Mutating a minibinder against a PIN domain protein

The target is a PIN domain-containing protein from Bacteroidota.

Target sequence: MAFKVFCDANFLLDLTLKRAAFSDVSIVMQAAINRDIEACTTPAILHIASYFLAKAHNSATAKAIIRALLNDVTIIDCSHATAVVAVNSAITDVEDALQYYSALAHNVDYFISGDAGLKKVALPQLPVLTAKALLPLLP

Starting binder sequence: MSRKEKFEELLKKVSDEFLKALKKFIKENEENGPNRENFDKFLEENEDKLTDDDVRVLFLYYIFL

Computed backbone of the complex, before any changes:
Amino acid sequence: MAFKVFCDANFLLDLTLKRAAFSDVSIVMQAAINRDIEACTTPAILHIASYFLAKAHNSATAKAIIRALLNDVTIIDCSHATAVVAVNSAITDVEDALQYYSALAHNVDYFISGDAGLKKVALPQLPVLTAKALLPLLP
Amino acid sequence: MSRKEKFEELLKKVSDEFLKALKKFIKENEENGPNRENFDKFLEENEDKLTDDDVRVLFLYYIFL
């Protein structure tokens, strides 16, 4: 019963910078480290996370943290066809649309985000949950 | 598997040289845990090429332990 989750930039930053949701995201991340679930993200999310990590630390540390994350978080791509579907969807924010539809195309089971707007427009086959809401579903 | 058990499993995959440096770093930070400045300094001092296993273990210590 291993399922696949998508980690947005806030998930990664809450984890790596120990921000407010750290306790919840750390439990989810431990499950991925143990291989009880699969975790993924996109190059665009890593780009965003690396920017904030470099500002908080420095470029070398940001790179090392990203290297560490990639042991346990895989990268999914966004095809041209997926991008076209995403920008024609009901999701107004283009960044959100691209991540959501990339996750959908890669058979992700849960999209981890605290974005209430995204949750409201999410499709039934890819629900949007906070890390806290995901905790009871972990194996 | 607990965080500690997983961490100890992964420690077996790091180089002996890095393990020595890491054990010293852990001892130096045992009372208060590592902070951003200590973590950044450790990375700077170990400018030699770190393997992917080395960085994974360091990250797990810094974030989880």
């Amino acid at each position: 019963m291993a399922f696949k989750v998508f980690c947005d930039a806030n998930f990664l930053l809450d984890l790596t910078l120990k921000r407010a949701a750290f306790s919840d995201v750390s439990i989810v991340m431990q499950a991925a480290i143990n291989r009880d679930i699969e975790a993924c993200t996109t190059p665009a999310i890593l780009h965003i996370a690396s920017y904030f990590l470099a500002k908080a630390h420095n470029s070398a540390t940001a790179k090392a943290i990203i290297r560490a994350l990639l042991n346990d978080v895989t990268i999914i791509d966004c095809s041209h066809a997926t991008a076209v579907v995403a920008v024609n969807s009901a999701i107004t924010d283009v960044e959100d649309a691209l991540q959501y539809y990339s996750a959908l195309a890669h058979n992700v089971d849960y999209f981890i985000s605290g974005d209430a707007g995204l949750k409201k427009v999410a499709l039934p086959q890819l629900p949007v949950l906070t890390a806290k809401a995901l905790l009871p579903l972990l194996p | 598997m607990s965080r500690k058990e997983k961490f100890e499993e992964l420690l077996k995959k790091v180089s002996d040289e890095f393990l020595k440096a890491l054990k010293k770093f852990i001892k130096e930070n045992e009372e208060n845990g590592p902070n951003r400045e200590n973590f950044d300094k450790f990375l700077e001092e170990n400018e030699d090429k770190l393997t992917d296993d080395d960085v994974r273990v360091l990250f797990l210590y810094y974030i989880f332990l």

All structures and binding effects here are computed estimates, which only experiments could confirm.

1. Q: What happens when binder Ile63, in helix 4, mutates to Glu? A: Predicted affinity falls sharply. Ile63 rests against target Leu15, Thr16 and Phe22, and its backbone hydrogen-bonds to target Lys18. With Glu, the binder cannot be placed reliably, probably because a charged group is costly to bury in this largely nonpolar patch. The starting binder remains the parent sequence, the best so far, on which the next design is built.

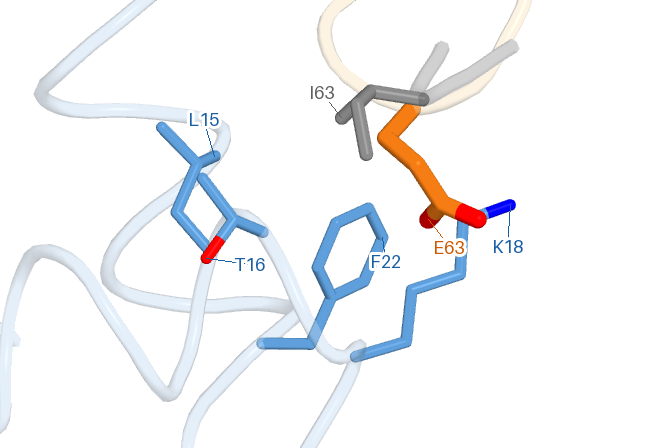
Ile63 to Glu, overlaid on the parent's pose near target Leu15, Thr16, Lys18 and Phe22, with the old side chain gray, the new one orange and target residues blue. In every panel, a dashed line is a polar contact in that particular model; only those that persist from model to model count as bonds in the text.

2. Q: How does the binder fare with Arg36 to Asp and Val55 to Ala? A: It underperforms in silico. Arg36, in helix 3, lies against target Ala56 and His57 and hydrogen-bonds to the Ala56 backbone, while the shorter Asp keeps only the His57 contact. In helix 4, Val55 touches target Arg67, and Ala touches both Arg67 and Ala68. The lost hydrogen bond may matter, but the two effects cannot be separated here. Neither mutation is kept.

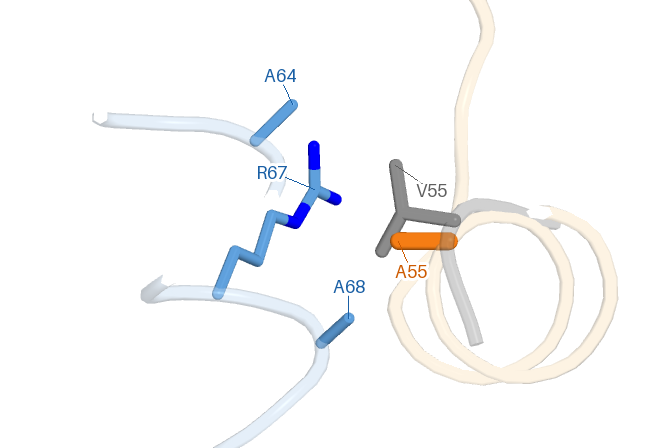
Val55 to Ala, with target Ala64, Arg67 and Ala68.

3. Q: What follows from binder Lys13 to Glu with Leu50 to Met? A: The design ranks better. Position 13, in helix 1, has no lasting contact with the target as either residue. Position 50, in a loop, hydrogen-bonds to target Arg67 through its backbone both before and after. The contacts do not explain the gain, and both mutations enter the parent sequence.

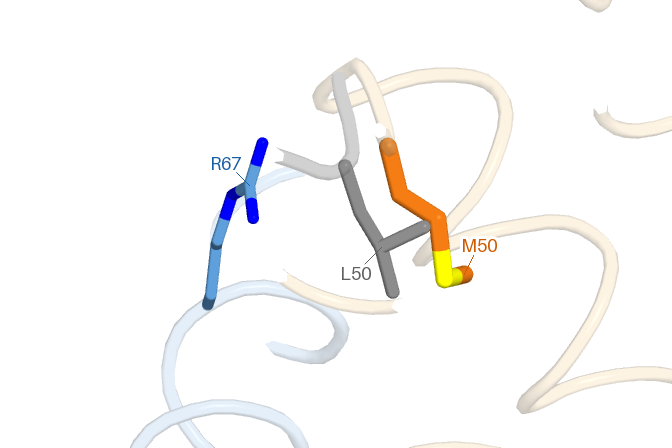
Leu50 to Met, beside target Arg67.

4. Q: What does Leu43 to Val do in binder helix 3? A: Predicted affinity rises. Leu sits against target Thr61 and Ala64, whereas Val only grazes these and Ala60. Elsewhere, binder Phe59 gains contact with target Leu15. A smaller side chain may let the neighbouring helices settle more comfortably against the target. Val43 is carried forward.

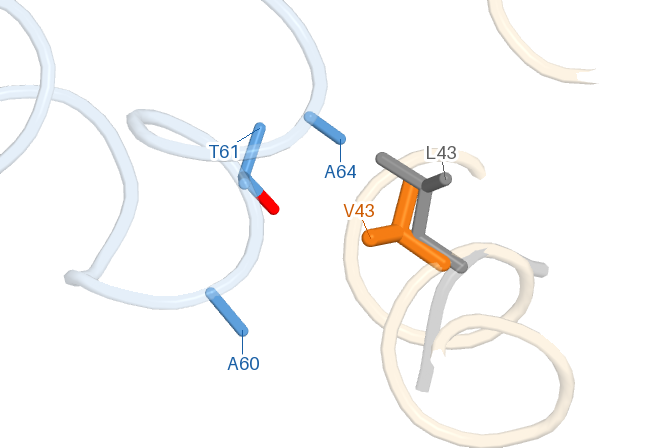
Leu43 to Val, with target Ala60, Thr61 and Ala64.

5. Q: And binder Lys6 to Ile together with Asp53 to Lys? A: This design outperforms the parent sequence in silico. In helix 1, Lys6 touches target Ile33, while Ile spreads across Gln30, Ile33 and Asn34. In helix 4, Asp53 has no stable contact, and Lys just brushes target Asn71. Binder Met1 and Arg3 gain hydrogen bonds to target Gln30, though Ile63 loses its bond to target Lys18. Nonpolar packing around Ile33 is a plausible benefit, but neither mutation is tested alone. Both join the parent sequence.

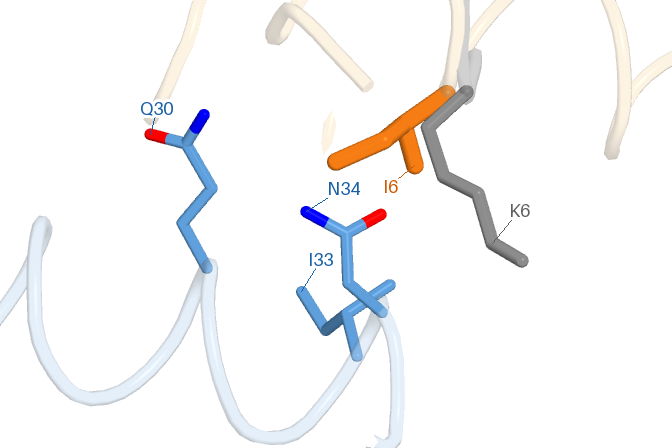
Lys6 to Ile, with target Gln30, Ile33 and Asn34.

6. Q: How do binder Arg36 to Asp and Val55 to Ala fare in this new parent sequence? A: The design ranks about level with it. Asp36 again gives up target Ala56 and keeps His57. Val55 now lies against target Ala64, Arg67 and Ala68, of which Ala retains only Ala68. Since the same pair underperforms in design 2, its cost seems to depend on the surrounding sequence. The parent sequence stands.

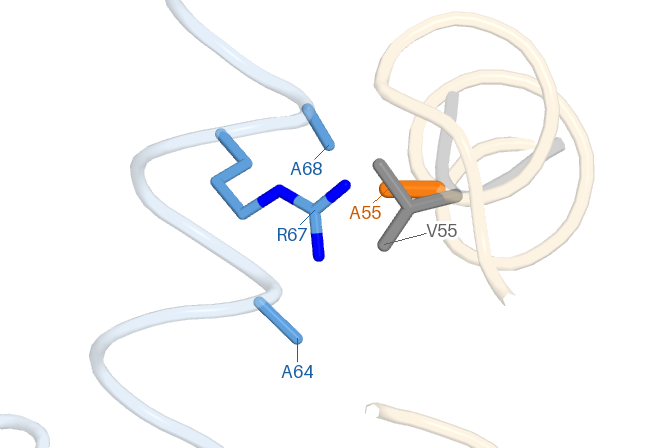
Val55 to Ala, shown against target Ala64, Arg67 and Ala68.

7. Q: What about binder Val55 to Ala by itself? A: Predicted affinity is essentially unchanged. Ala stays on target Ala68 and loses Ala64 and Arg67, while binder Ile63 regains its backbone hydrogen bond to target Lys18. The extra bulk of Val appears dispensable here, but with no gain from removing it, Val55 stays.

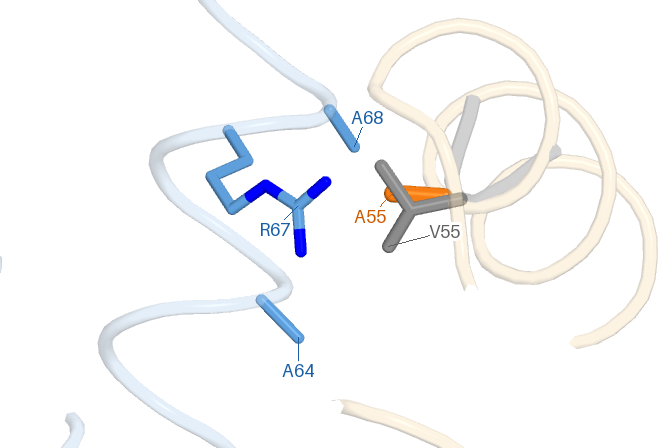
Val55 to Ala, near target Ala64, Arg67 and Ala68.

8. Q: What comes of binder Phe59 to Leu with Leu65 to Ile? A: The design ties, roughly, with the parent sequence by the score. Phe59, in helix 4, spans target Leu15, Thr16, Ile65, Ala68 and Leu69. Leu no longer reaches Leu15 or Thr16 but covers the rest, which may be enough for this hydrophobic site. At the binder's tail, position 65 makes no persistent contact either way. Neither mutation is adopted.

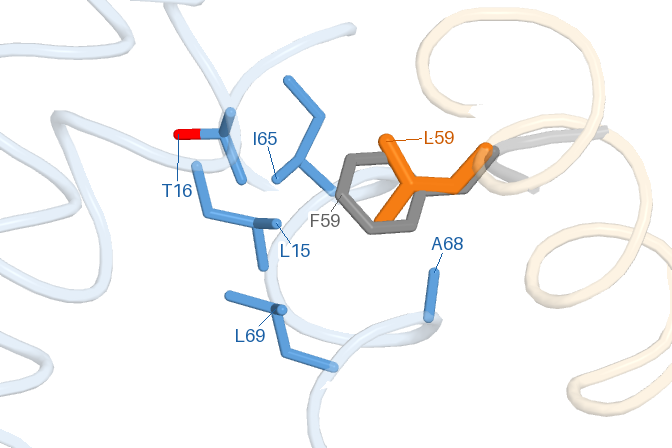
Phe59 to Leu, with target Leu15, Thr16, Ile65, Ala68 and Leu69.

9. Q: How does the binder respond to Arg36 to Tyr and Leu60 to Arg? A: It ranks far worse. Tyr36 lies against target Leu17 and His57, without Arg's hydrogen bond to Ala56. In helix 4, Leu60 skims target Ile33, and Arg presses against it. Binder Met1 and Arg3 also lose hydrogen bonds to target Gln30, and Met1 its bond to Asn34. Design 6 tolerates losing the Ala56 bond, so Tyr's bulk or a charge beside nonpolar Ile33 seems a likelier cause. Both mutations are dropped.

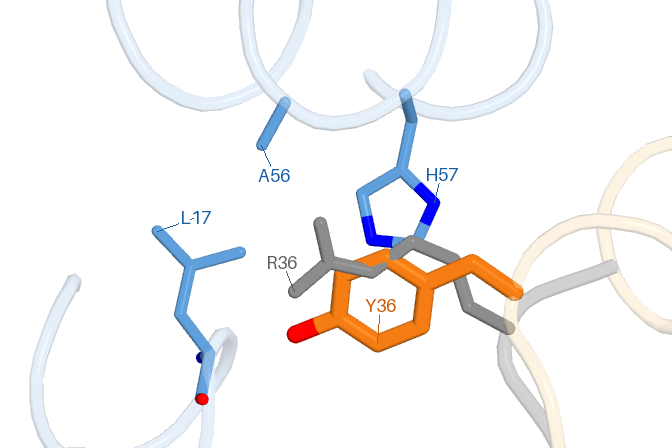
Arg36 to Tyr, with target Leu17, Ala56 and His57.

10. Q: What is the effect of binder Arg3 to Val and Phe39 to Ala? A: The design is inferior by the score. Arg3, in helix 1, hydrogen-bonds to target Ser26 and Gln30, while Val can only rest against Gln30. Phe39, in helix 3, covers target Thr61 and Ile65, which Ala cannot reach. Losing either the polar bonds or the nonpolar cover could account for the decline. The parent sequence is retained.

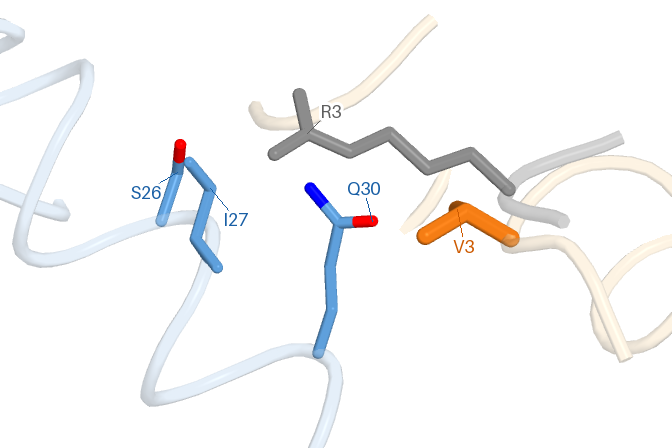
Arg3 to Val, with target Ser26, Ile27 and Gln30.

11. Q: What if binder Arg56 mutates to Leu and Ile63 to Thr? A: Predicted affinity falls steeply, and no dependable binding arrangement emerges. In the parent sequence, Arg56 of helix 4 forms a salt bridge with target Asp72 and leans on Asn71, despite the like charge of target Arg35 nearby. Ile63 nestles against target Leu15, Lys18 and Phe22. Leu cannot form a salt bridge, and Thr is smaller and more polar than Ile, so either could be responsible. Neither is kept.

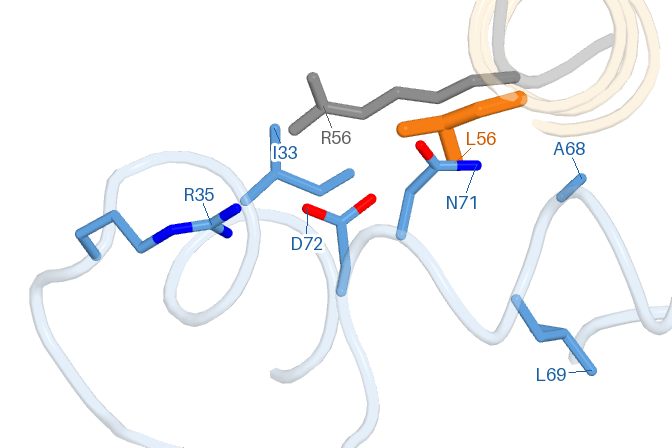
Arg56 to Leu, overlaid on the parent's pose near target Arg35, Asn71 and Asp72.

12. Q: Where do binder Met1 to Val and Arg3 to Leu leave the design? A: It underperforms the parent sequence in silico. At the chain's start, the Met1 backbone hydrogen-bonds to target Gln30 and Asn34, and Val keeps only the Asn34 bond. Leu3 touches target Gln30 and Ile33 but lacks Arg's hydrogen bonds to Ser26 and Gln30. As in design 10, this polar surface seems to prefer a hydrogen-bonding side chain, although Arg3 never mutates alone. Met1 and Arg3 remain.

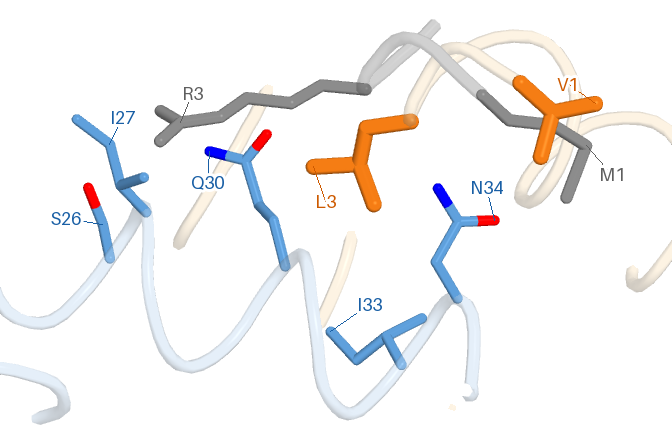
Arg3 to Leu and Met1 to Val, with target Ser26, Ile27, Gln30, Ile33 and Asn34.

13. Q: What does binder Arg56 to Gln do alone? A: The design is far inferior by the score. Gln still touches target Asn71, but the salt bridge to Asp72 becomes a hydrogen bond from a neutral side chain. At a distance, binder Met1 loses its bond to target Asn34. Pairing charges with Asp72 appears to be worth much more than relieving any repulsion from target Arg35. Arg56 stays.

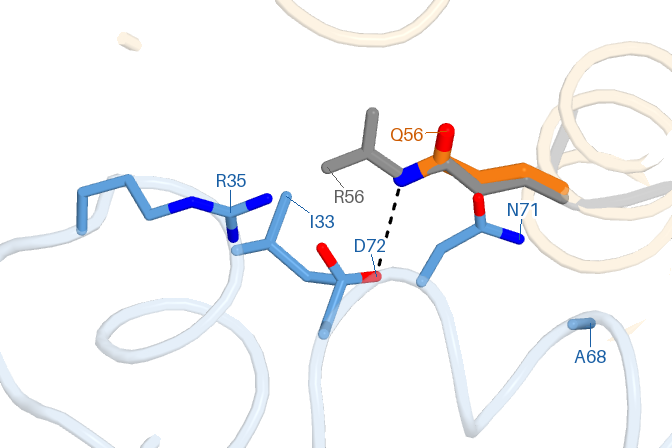
Arg56 to Gln, with target Arg35, Asn71 and Asp72.

14. Q: How does binder Phe59 to Leu perform on its own? A: It ranks about the same as the parent sequence. As in design 8, Leu holds on to target Ile65, Ala68 and Leu69 and lets go of Leu15 and Thr16. The site apparently accepts a sizeable nonpolar side chain without an aromatic ring. The mutation is not carried forward.

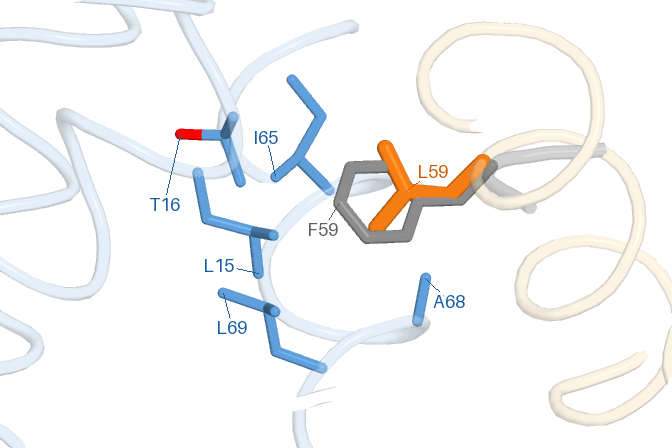
Phe59 to Leu, among target Leu15, Thr16, Ile65, Ala68 and Leu69.

15. Q: What happens with binder Phe39 to Gly? A: Predicted affinity falls. Gly has no side chain to cover target Thr61 and Ile65, and binder Phe59 also loses touch with Ile65. Gly may loosen helix 3 as well, but lost packing would fit both this result and the one with Ala in design 10. Phe39 is kept.

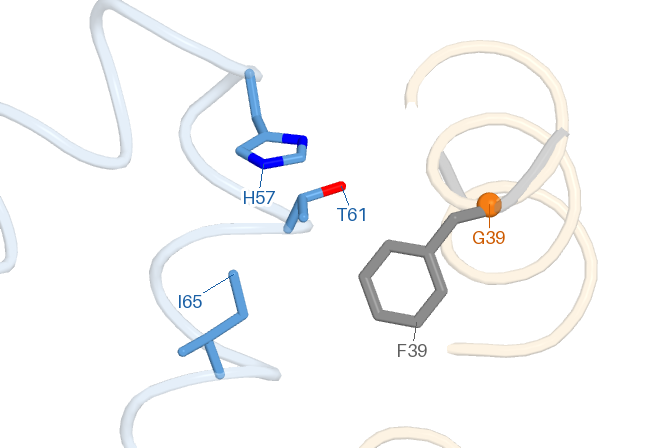
Phe39 to Gly, with target His57, Thr61 and Ile65.

16. Q: What results from binder Asp52 to Phe with Arg56 to Tyr? A: The design underperforms badly in silico, and its position on the target is uncertain. In the parent sequence, Asp52 of helix 4 forms a salt bridge with target Arg67 and a backbone hydrogen bond to Asn71, while Arg56 pairs with target Asp72. Uncharged rings can replace neither salt bridge. Losing Arg56 alone is already costly in design 13, so the share due to Asp52 is unknown. Both mutations are discarded.

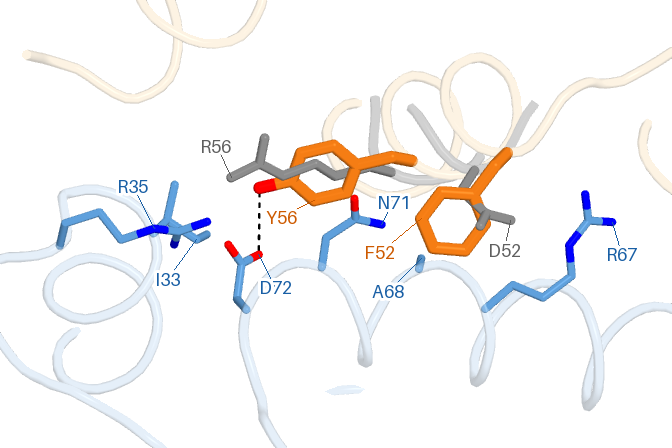
Arg56 to Tyr and Asp52 to Phe, with target Arg35, Arg67, Asn71 and Asp72.

The best overall is design 5, which carries Lys6 to Ile, Lys13 to Glu, Leu43 to Val, Leu50 to Met and Asp53 to Lys. It ranks far better than the starting binder, and its interface is predicted with confidence.

Final binder sequence: MSRKEIFEELLKEVSDEFLKALKKFIKENEENGPNRENFDKFVEENEDKMTDKDVRVLFLYYIFL

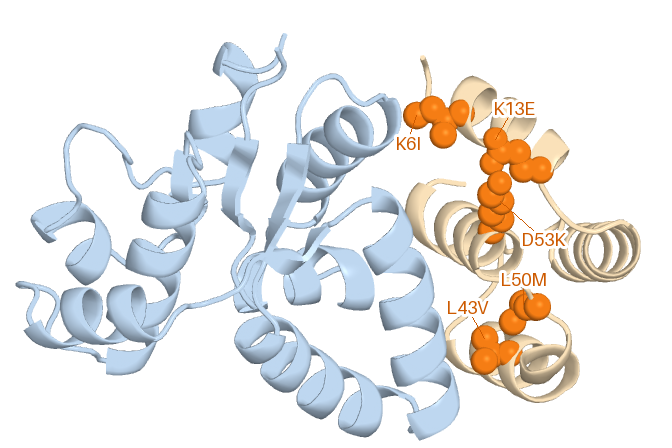
The whole final complex, with the target pale blue, the binder pale orange and the side chains that differ from the start as orange spheres.

For this target, the predictions favor a nonpolar centre bordered by matched charges and hydrogen bonds. The clearest preferences at binder positions are Arg at 56, opposite target Asp72, and a hydrophobic side chain such as Ile at 63, against target Leu15 and Phe22. Position 39 favors a large nonpolar group over target Thr61 and Ile65, and position 59 takes Phe or Leu against target Ile65, Ala68 and Leu69. Compact side chains suit the surface around target Ala64 and Ala68: Val is preferred to Leu at binder position 43, and Val or Ala serves at 55.

With less certainty, because they change only alongside other mutations, the predictions favor binder Ile6 on target Ile33, Arg3 bonding to target Ser26 and Gln30, and Asp52 paired with target Arg67. Binder Asp40, which hydrogen-bonds to target His57 and Thr61, and Phe64, against target Ser26, Gln30 and Ile33, also support the modelled interface but are untested. The changes to avoid, by these predictions, are neutralizing binder position 56, placing an acidic residue at 63, stripping the side chain from 39, and combining Tyr36 with Arg60.